Reading nanobody mutations against an Asp23/Gls24 family protein

A tryptophan, the only one in the chain, sits in a loop beside a helix and a strand of the Asp23/Gls24 family envelope stress response protein from Beutenbergia cavernae. This protein is the target, and the binder is a nanobody whose three variable loops are called CDR1, CDR2 and CDR3. All structures and binding outcomes here come from computation, not measurement.

Target sequence: MPSPASRGRLVVTERALGKVVRHVLRDAPGVATSHAPRVACDIAGDRARIDVDVAIEWPRPAVEVCQAVVDALRSRLPREAGLQPDHIELTVVDVVAPAATATRRVE

Starting binder: QVQLQESGGGSVQAGGSLRLSCVASGSISSINVVDWYRQAPGKQRELVAGITRDGETKYGDFVKGRFTISRDNAKNTVYLQMDSLKPEDTAVYYCAAILLSDDGFTYFYWGHGTQVTVSS

Predicted starting complex, target first:
């Protein structure tokens, strides 16, 4: 049985939070999808600390890309997970040329 | 709080040099990425150069050895050294930066731009 203190937080695991973060990164224009992002998440009560390493596609403006990521996290986490992201550290670890768009053929 | 300031623009003759600076101040733990962009009237903004936390650099194709981006972490400053300037380099130059403050928050800044004018 959940404790009274945790009743409204049934969706909150660090693994589930990590999946939300990775989804945001995958959907963000300019984040290199050829690199698996490093994501570390800690949850304390209703607060979340998020540490993310990403690669950015050249020549995208890294600041715009990363700001959009942080804005998406701040918008989605309270609504989707009931968490306040009171610490978001986002580090650009590489700037890469865009991979040629591969057409995935599943035939 | 954390602030970012551009400087170093001005007017020069073709073949001259300018050094642009992008200086971060406040409670700064580190500069992560700095990009320099330029935009001439009626043209799209184009990426000039970028430098990562670890000092890796990238340049737009048009730069071809004429510009050098560098960083001085002790001063929380990123420079764009522009040599062999051409009239085609006339534009407003912007820095954009990702900064990590001492409190562990990531901050995003866009500069207001500094004018570079190259006369033939």
């Amino acid at each position: 049985m959940p404790s009274p203190a945790s009743r409204g937080r049934l969706v909150v695991t660090e693994r589930a939070l990590g999946k939300v973060v990775r989804h945001v990164l995958r959907d963000a224009p300019g984040v290199a999808t050829s690199h698996a992002p490093r994501v570390a998440c800690d949850i304390a009560g209703d607060r979340a600390r998020i540490d993310v390493d990403v690669a950015i596609e050249w020549p995208r403006p890294a600041v715009e890309v990363c700001q959009a990521v942080v804005d998406a996290l701040r918008s989605r986490l309270p609504r989707e997970a009931g968490l306040q992201p009171d610490h978001i550290e986002l580090t650009v670890v590489d700037v890469v040329a865009p991979a040629a768009t591969a057409t995935r053929r599943v035939e | 709080q954390v602030q970012l300031q551009e400087s170093g623009g001005g007017s020069v003759q073709a073949g001259g040099s300018l050094r642009l600076s992008c200086v971060a101040s406040g409670s700064i733990s580190s500069i992560n990425v700095v990009d320099w962009y330029r935009q001439a009237p009626g043209k799209q903004r184009e990426l000039v150069a970028g430098i990562t936390r670890d000092g890796e650099t990238k340049y737009g194709d048009f730069v071809k050895g004429r510009f050098t981006i560098s960083r001085d972490n002790a001063k929380n400053t990123v420079y764009l050294q522009m040599d062999s300037l051409k009239p085609e380099d006339t534009a407003v130059y912007y820095c954009a930066a990702i900064l990590l403050s001492d409190d562990g928050f990531t901050y995003f800044y866009w500069g207001h731009g500094t004018q570079v004018t190259v006369s033939s």

Residues are numbered sequentially along each chain, without an antibody numbering scheme. Every mutation is in the binder, and each mutant is compared with the parent sequence, meaning the best design so far.

1. Is predicted binding preserved, improved or reduced with asparagine in place of Thr52 and serine in place of Glu56? Result: Improved, and this mutant becomes the parent sequence. In CDR2, Thr52 only grazes target Val95, whereas asparagine rests against it. Glu56 lies near the similarly charged target Asp94, while serine makes no lasting contact. Closer packing and relief of repulsion are both plausible causes, and the pair cannot separate them.

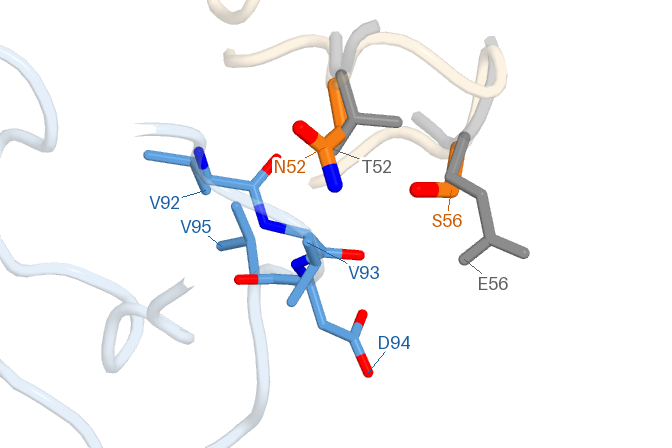
Asn52 and Ser56 near target Asp94 and Val95, with old side chains gray, new ones orange and target residues blue. Throughout, dashed lines are the polar contacts of just the one model drawn; only those that persist from model to model count as bonds in the text.

2. Do lysine in place of Ile98 and asparagine in place of Gly104 make the binder stick better in the model? Result: No, predicted binding is far worse. In the parent's CDR3, Ile98 lies against target Ala62, Val63 and Cys66, and the Gly104 backbone hydrogen-bonds to target His87. The mutant cannot be placed reliably. Burying a charge on a nonpolar patch could be costly, but so could losing glycine's flexibility.

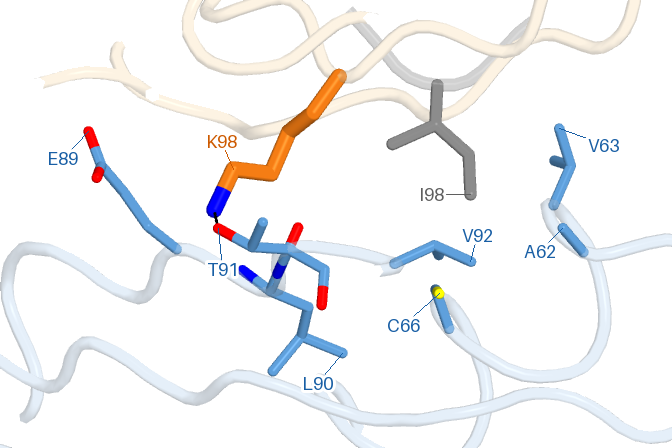
Lysine in place of Ile98, near target Ala62, Val63 and Cys66.

3. How would predicted binding shift with glycine in place of Asn52 and proline in place of Phe108? Result: It would likely weaken. Glycine gives up the packing on target Val95 and only brushes Val92. In CDR3, Phe108 covers Val63, Cys66, Gln67 and Val70 of the target helix, whereas proline misses Cys66 and Val70. Either loss of packing could contribute.

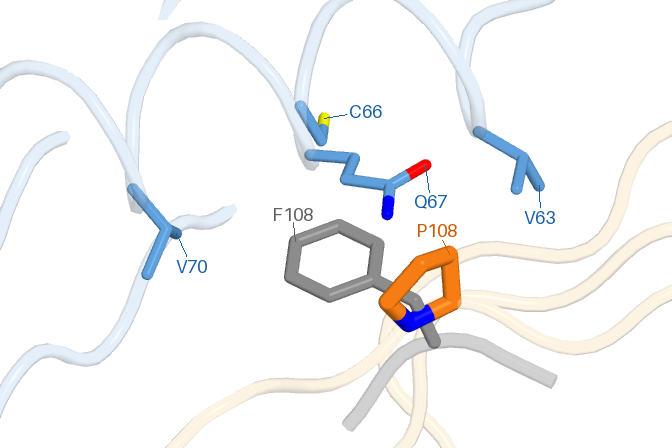
Proline in place of Phe108, beside target Val63, Cys66, Gln67 and Val70.

4. What does leucine in place of Phe108 do to the modelled interaction? Result: It loosens it greatly. No dependable binding arrangement remains. Leucine is also hydrophobic, so the target helix seems to prefer the flat phenyl ring specifically. The contacts do not explain why the proline mutant keeps a pose and this one does not.

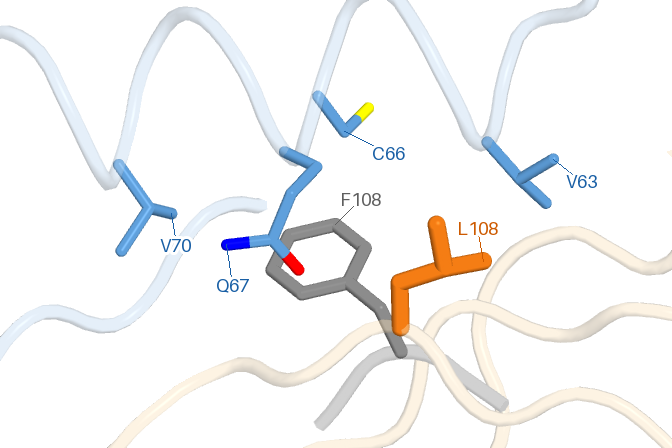
Leucine in place of Phe108, with target Val63, Cys66, Gln67 and Val70.

5. Are valine in place of Gly50 and phenylalanine in place of Asn52 likely to strengthen predicted binding? Result: No, they are probably neutral, and the parent sequence stays. Gly50 hardly reaches target Trp58. Valine instead takes over the contact with target Val95, while phenylalanine spreads across Val92, Val93 and Asp94. Binder Lys58 trades packing on target Trp58 and Val95 for a salt bridge to Asp94. Binder Asn32 leaves target Val92, and it and Thr106 gain hydrogen bonds to the target backbone. Gains and losses appear to cancel.

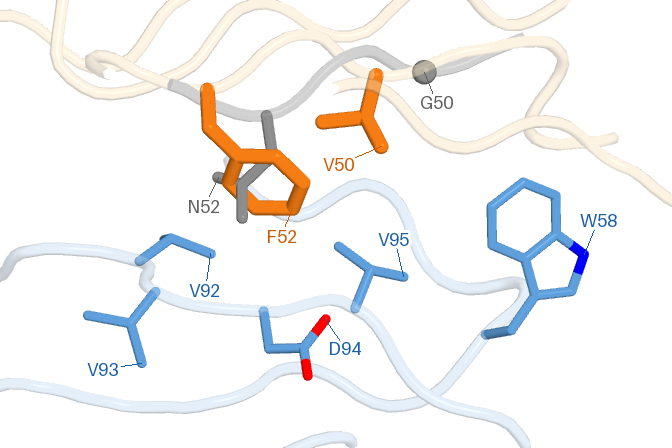
Val50 and Phe52 near target Trp58 and Val92 through Val95.

6. If the binder carried methionine in place of Leu100, would predicted binding get stronger? Result: No, it would stay about the same, so the mutation is not kept. This CDR3 leucine skims target Glu89, Leu90 and Thr91. Flexible methionine settles against Glu89, but nonpolar contact with a charged residue may offer little.

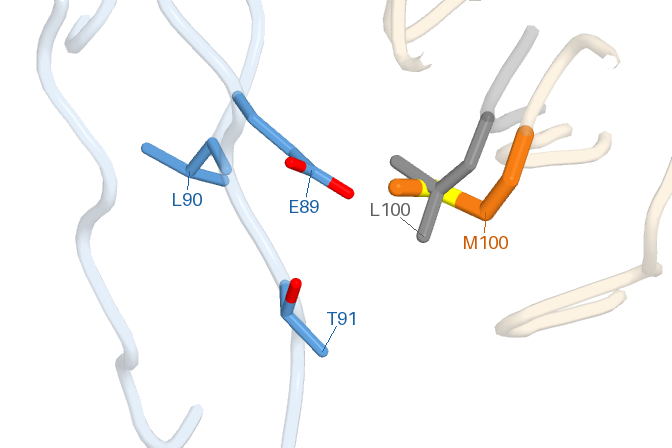
Methionine in place of Leu100, near target Glu89, Leu90 and Thr91.

7. Is predicted binding preserved, improved or reduced with alanine in place of Ile98 and glutamate in place of Thr106? Result: Sharply reduced. The parent's Ile98 packing on the target helix and Thr106 hydrogen bond to the target Leu90 backbone give way to an uncertain placement. Alanine may leave a cavity, and glutamate brings negative charge toward target Glu89. Neither mutation is tested alone.

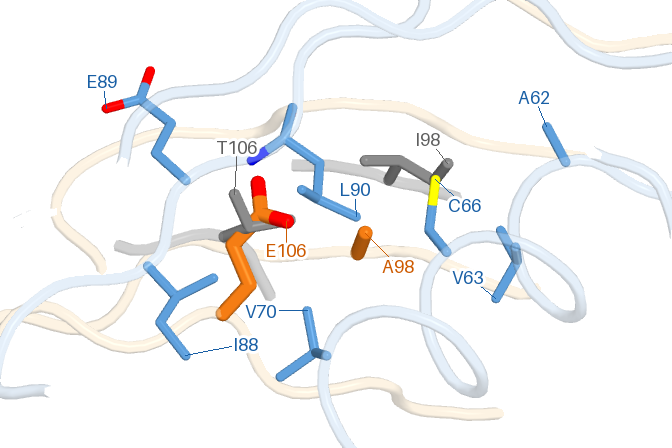
Ala98 and Glu106 near target Ala62, Val63, Cys66, Glu89 and Leu90.

8. Do tryptophan in place of Asp35 and leucine in place of Phe108 make the binder stick better in the model? Result: No, predicted binding is much worse. In the parent, Asp35 of CDR1 hydrogen-bonds to the target Ala62 backbone and Phe108 covers the helix. The mutant has no convincing pose. Leucine alone already has that effect, so this says little about the tryptophan.

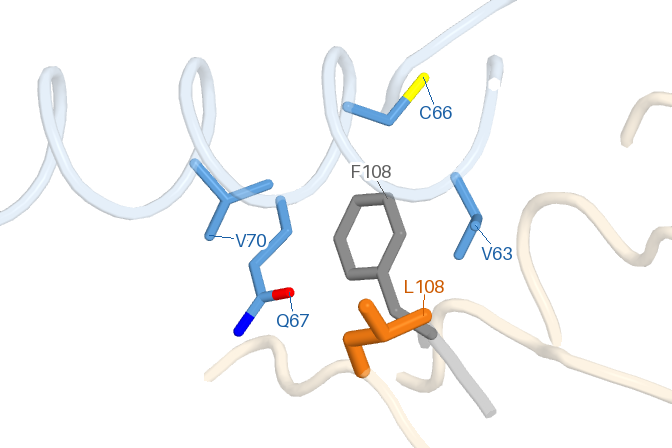
Leucine in place of Phe108, alongside target Val63, Cys66, Gln67 and Val70.

9. How would predicted binding shift with valine in place of Tyr59? Result: It would probably not shift, and tyrosine stays. Both side chains at this CDR2 position only graze target Trp58, so the ring apparently contributes little to the interface.

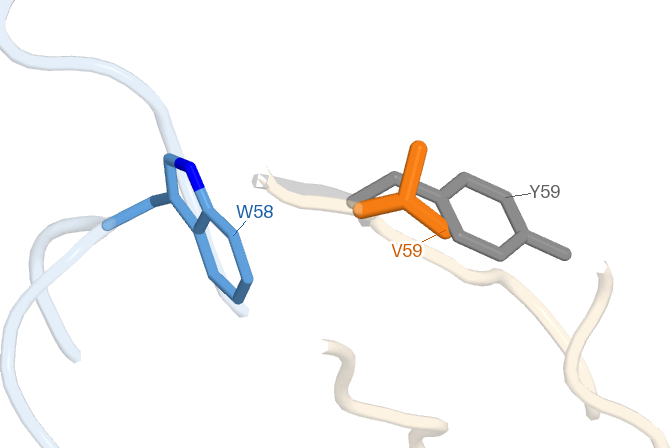
Valine in place of Tyr59, near target Trp58.

10. What does isoleucine in place of Phe105 do to the modelled interaction? Result: Nothing notable; it holds, and the parent sequence is unchanged. Both CDR3 side chains lean on target His87, which suggests that this contact does not require an aromatic ring.

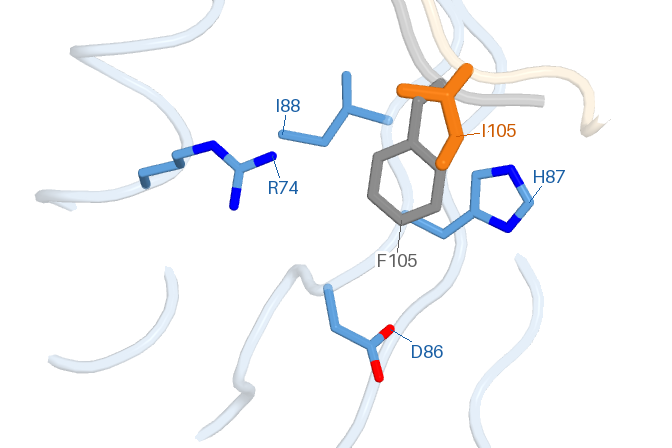
Isoleucine in place of Phe105, near target Asp86, His87 and Ile88.

11. Is threonine in place of Phe105 likely to strengthen predicted binding? Result: No, it is probably neutral and is not carried forward. Threonine replaces the packing on target His87 with a hydrogen bond, while the backbone of binder Gly104 loses its own bond to that residue. The exchange looks roughly even.

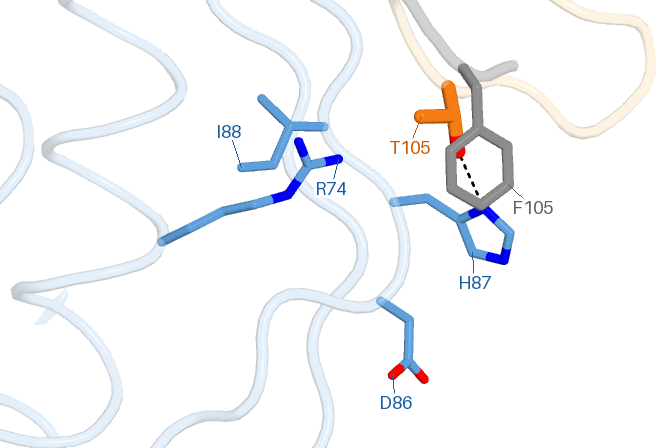
Threonine in place of Phe105, near target Asp86, His87 and Ile88.

12. If the binder carried tryptophan in place of Phe108, would predicted binding get stronger? Result: No, it would weaken greatly. The model no longer finds a trustworthy pose. The larger ring may not fit where phenylalanine meets target Val63, Cys66, Gln67 and Val70. Together with the leucine mutant, this suggests that shape matters beyond being hydrophobic or aromatic.

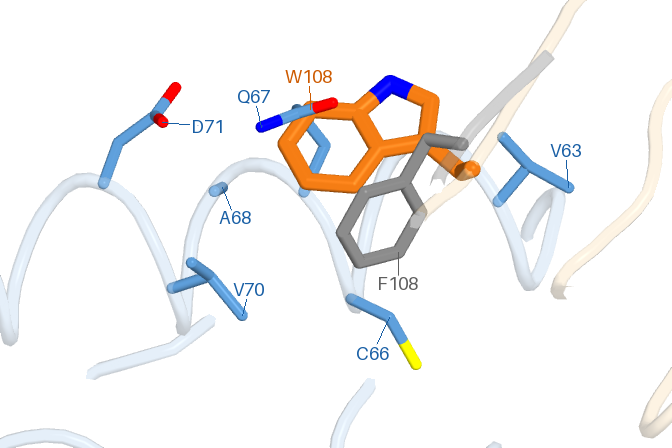
Tryptophan in place of Phe108, overlaid on the parent's pose near target Val63, Cys66, Gln67 and Val70.

13. Is predicted binding preserved, improved or reduced with histidine in place of Tyr107? Result: Greatly improved, and this mutant becomes the parent sequence. The CDR3 tyrosine has no lasting target contact. Histidine lies against target Glu89 and Thr91, hydrogen-bonding to Glu89 and to the Leu90 backbone. The whole binder shifts: its Asn32 and Val33 leave target Val92, Val33 meets target Trp58 and Val95, and Asp35 gains a bond to the target Val63 backbone. A compact ring with polar nitrogens seems to suit the strand's exposed edge.

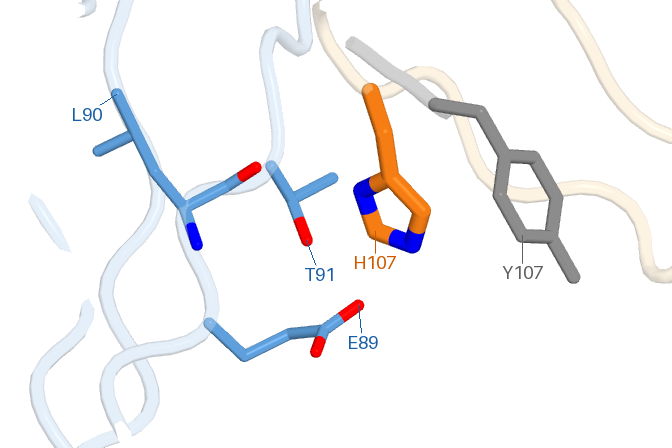
Histidine in place of Tyr107 beside target Glu89, Leu90 and Thr91, with the earlier binder overlaid on the new pose.

14. Does leucine in place of His107 make the binder stick better in the model? Result: No, predicted binding is worse. Leucine, whose side chain cannot hydrogen-bond, loses histidine's hold on the target strand. The pose moves, returning binder Asn32 and Val33 to target Val92 and breaking the Asp35 bond to target Val63. This supports the idea that histidine stabilizes the newer arrangement.

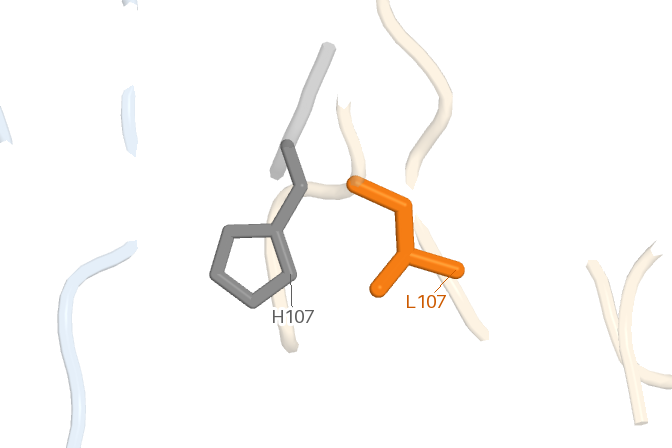
Leucine in place of His107, with the parent overlaid on the mutant's pose and no target residue close enough to draw.

15. How would predicted binding shift with arginine in place of Ser29 and leucine in place of His107? Result: It would likely weaken a great deal. Position 107 again loses the strand, and binder Asn32 and Val33 move back to target Val92. The drop exceeds that for leucine alone, hinting at a cost from arginine. The contacts do not explain it, since neither residue at CDR1 position 29 steadily touches the target.

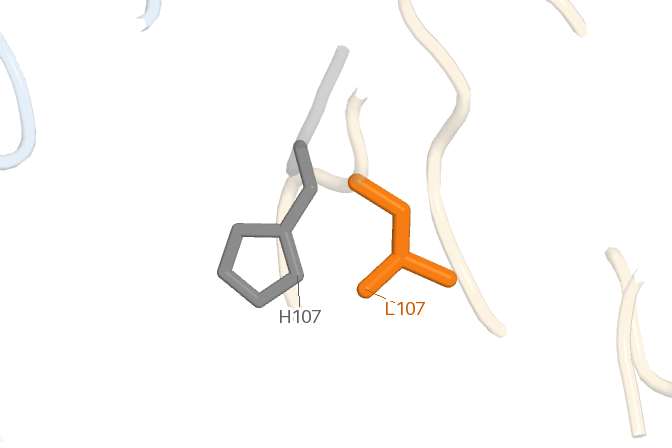
Leucine in place of His107, with the parent overlaid on this double mutant's pose and no target residue within drawing range.

16. What does isoleucine in place of Asn32 do to the modelled interaction? Result: Nothing notable, so asparagine stays. In the current pose, either CDR1 side chain only brushes target Val95, probably too lightly for added hydrophobicity to matter.

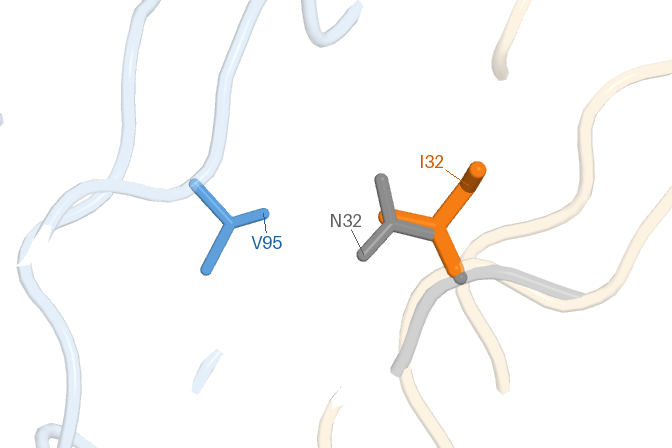
Isoleucine in place of Asn32, near target Val95.

17. Is lysine in place of Phe105 likely to strengthen predicted binding? Result: Yes, likely, and this mutant becomes the parent sequence. Since the pose shifted, Phe105 only skims target Thr91. Lysine forms a salt bridge with target Glu89, which seems to outweigh binder Val33 losing contact with target Trp58. The earlier neutral mutations at 105 were made in a different pose, facing target His87.

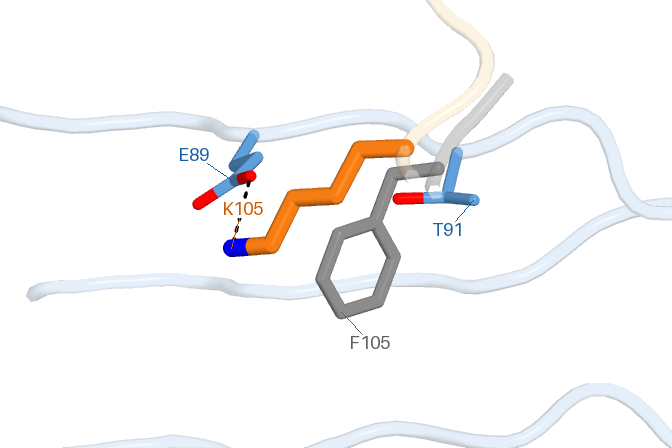
Lysine in place of Phe105, near target Glu89 and Thr91.

18. If the binder carried alanine in place of Ser30 and tryptophan in place of Asp35, would predicted binding get stronger? Result: No, it would weaken severely, with no reliable pose. In the parent's CDR1, Ser30 makes no lasting contact, while Asp35 hydrogen-bonds to the backbone of target Ala62 and Val63. Bulky tryptophan cannot accept such bonds, making it the likelier cause, though it is never tested alone.

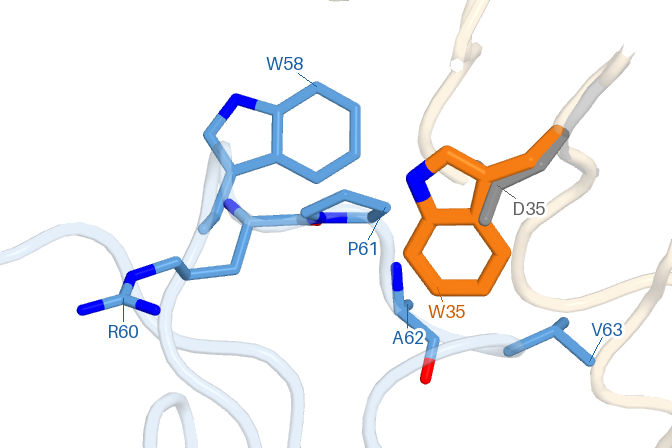
Tryptophan in place of Asp35, overlaid on the parent's pose near target Pro61, Ala62 and Val63.

19. Is predicted binding preserved, improved or reduced with serine in place of Gly55 and alanine in place of Thr106? Result: Improved, and both mutations are kept. Position 55 in CDR2 has no steady target contact before or after. Alanine, like threonine, packs against target Val92 and pairs with it backbone to backbone, which needs no hydroxyl. Binder Lys105 gains packing on target Thr91, while His107 loses its hydrogen bond to target Glu89. These changes neither clearly explain the gain nor assign it to one mutation.

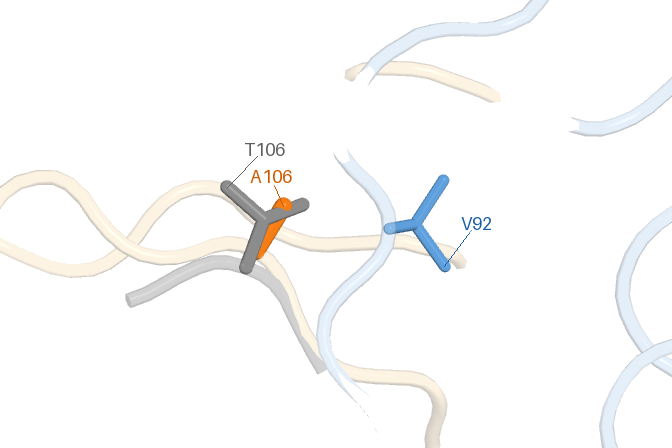
Alanine in place of Thr106, beside target Val92.

This last mutant is the best design overall. It carries Asn52, Ser55, Ser56, Lys105, Ala106 and His107, has a confidently modelled interface, and is predicted to bind far better than the starting binder.

Final binder: QVQLQESGGGSVQAGGSLRLSCVASGSISSINVVDWYRQAPGKQRELVAGINRDSSTKYGDFVKGRFTISRDNAKNTVYLQMDSLKPEDTAVYYCAAILLSDDGKAHFYWGHGTQVTVSS

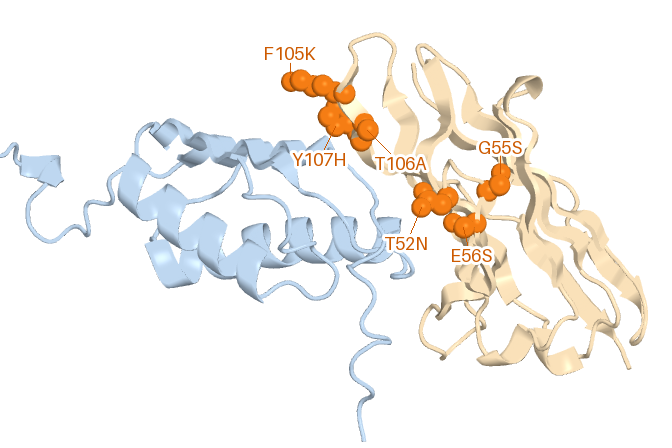
The final complex, with the target pale blue, the binder pale orange and side chains that differ from the start as orange spheres.

On the target helix, the predictions favor a closely fitted nonpolar surface. Phenylalanine at binder position 108 spans target Val63, Cys66, Gln67 and Val70 and reaches Leu90, with binder Ala96 and Trp110 also covering Val63. A small hydrogen-bond acceptor, binder Asp35, meets the backbone at the start of the helix, and binder Arg45 pairs with target Glu64.

Along the target strand, they favor histidine at 107 against Glu89, Leu90 and Thr91, a positive charge at 105 for Glu89, and a small residue at 106 whose backbone pairs with Val92. Binder Ile98 adds nonpolar packing on that valine. At the target loops, binder Asn52 and Lys58 rest on Trp58, and binder Arg53 pairs with Asp94.

The predictions argue against replacing Phe108, even with leucine or tryptophan, and against leucine or tyrosine at 107. More tentatively, because these changes are only seen in pairs, they discourage bulk at 35, lysine or alanine at 98, and acidic residues near target Glu89 or Asp94. Swaps at lightly touching binder positions such as 32, 59 and 100 make little predicted difference.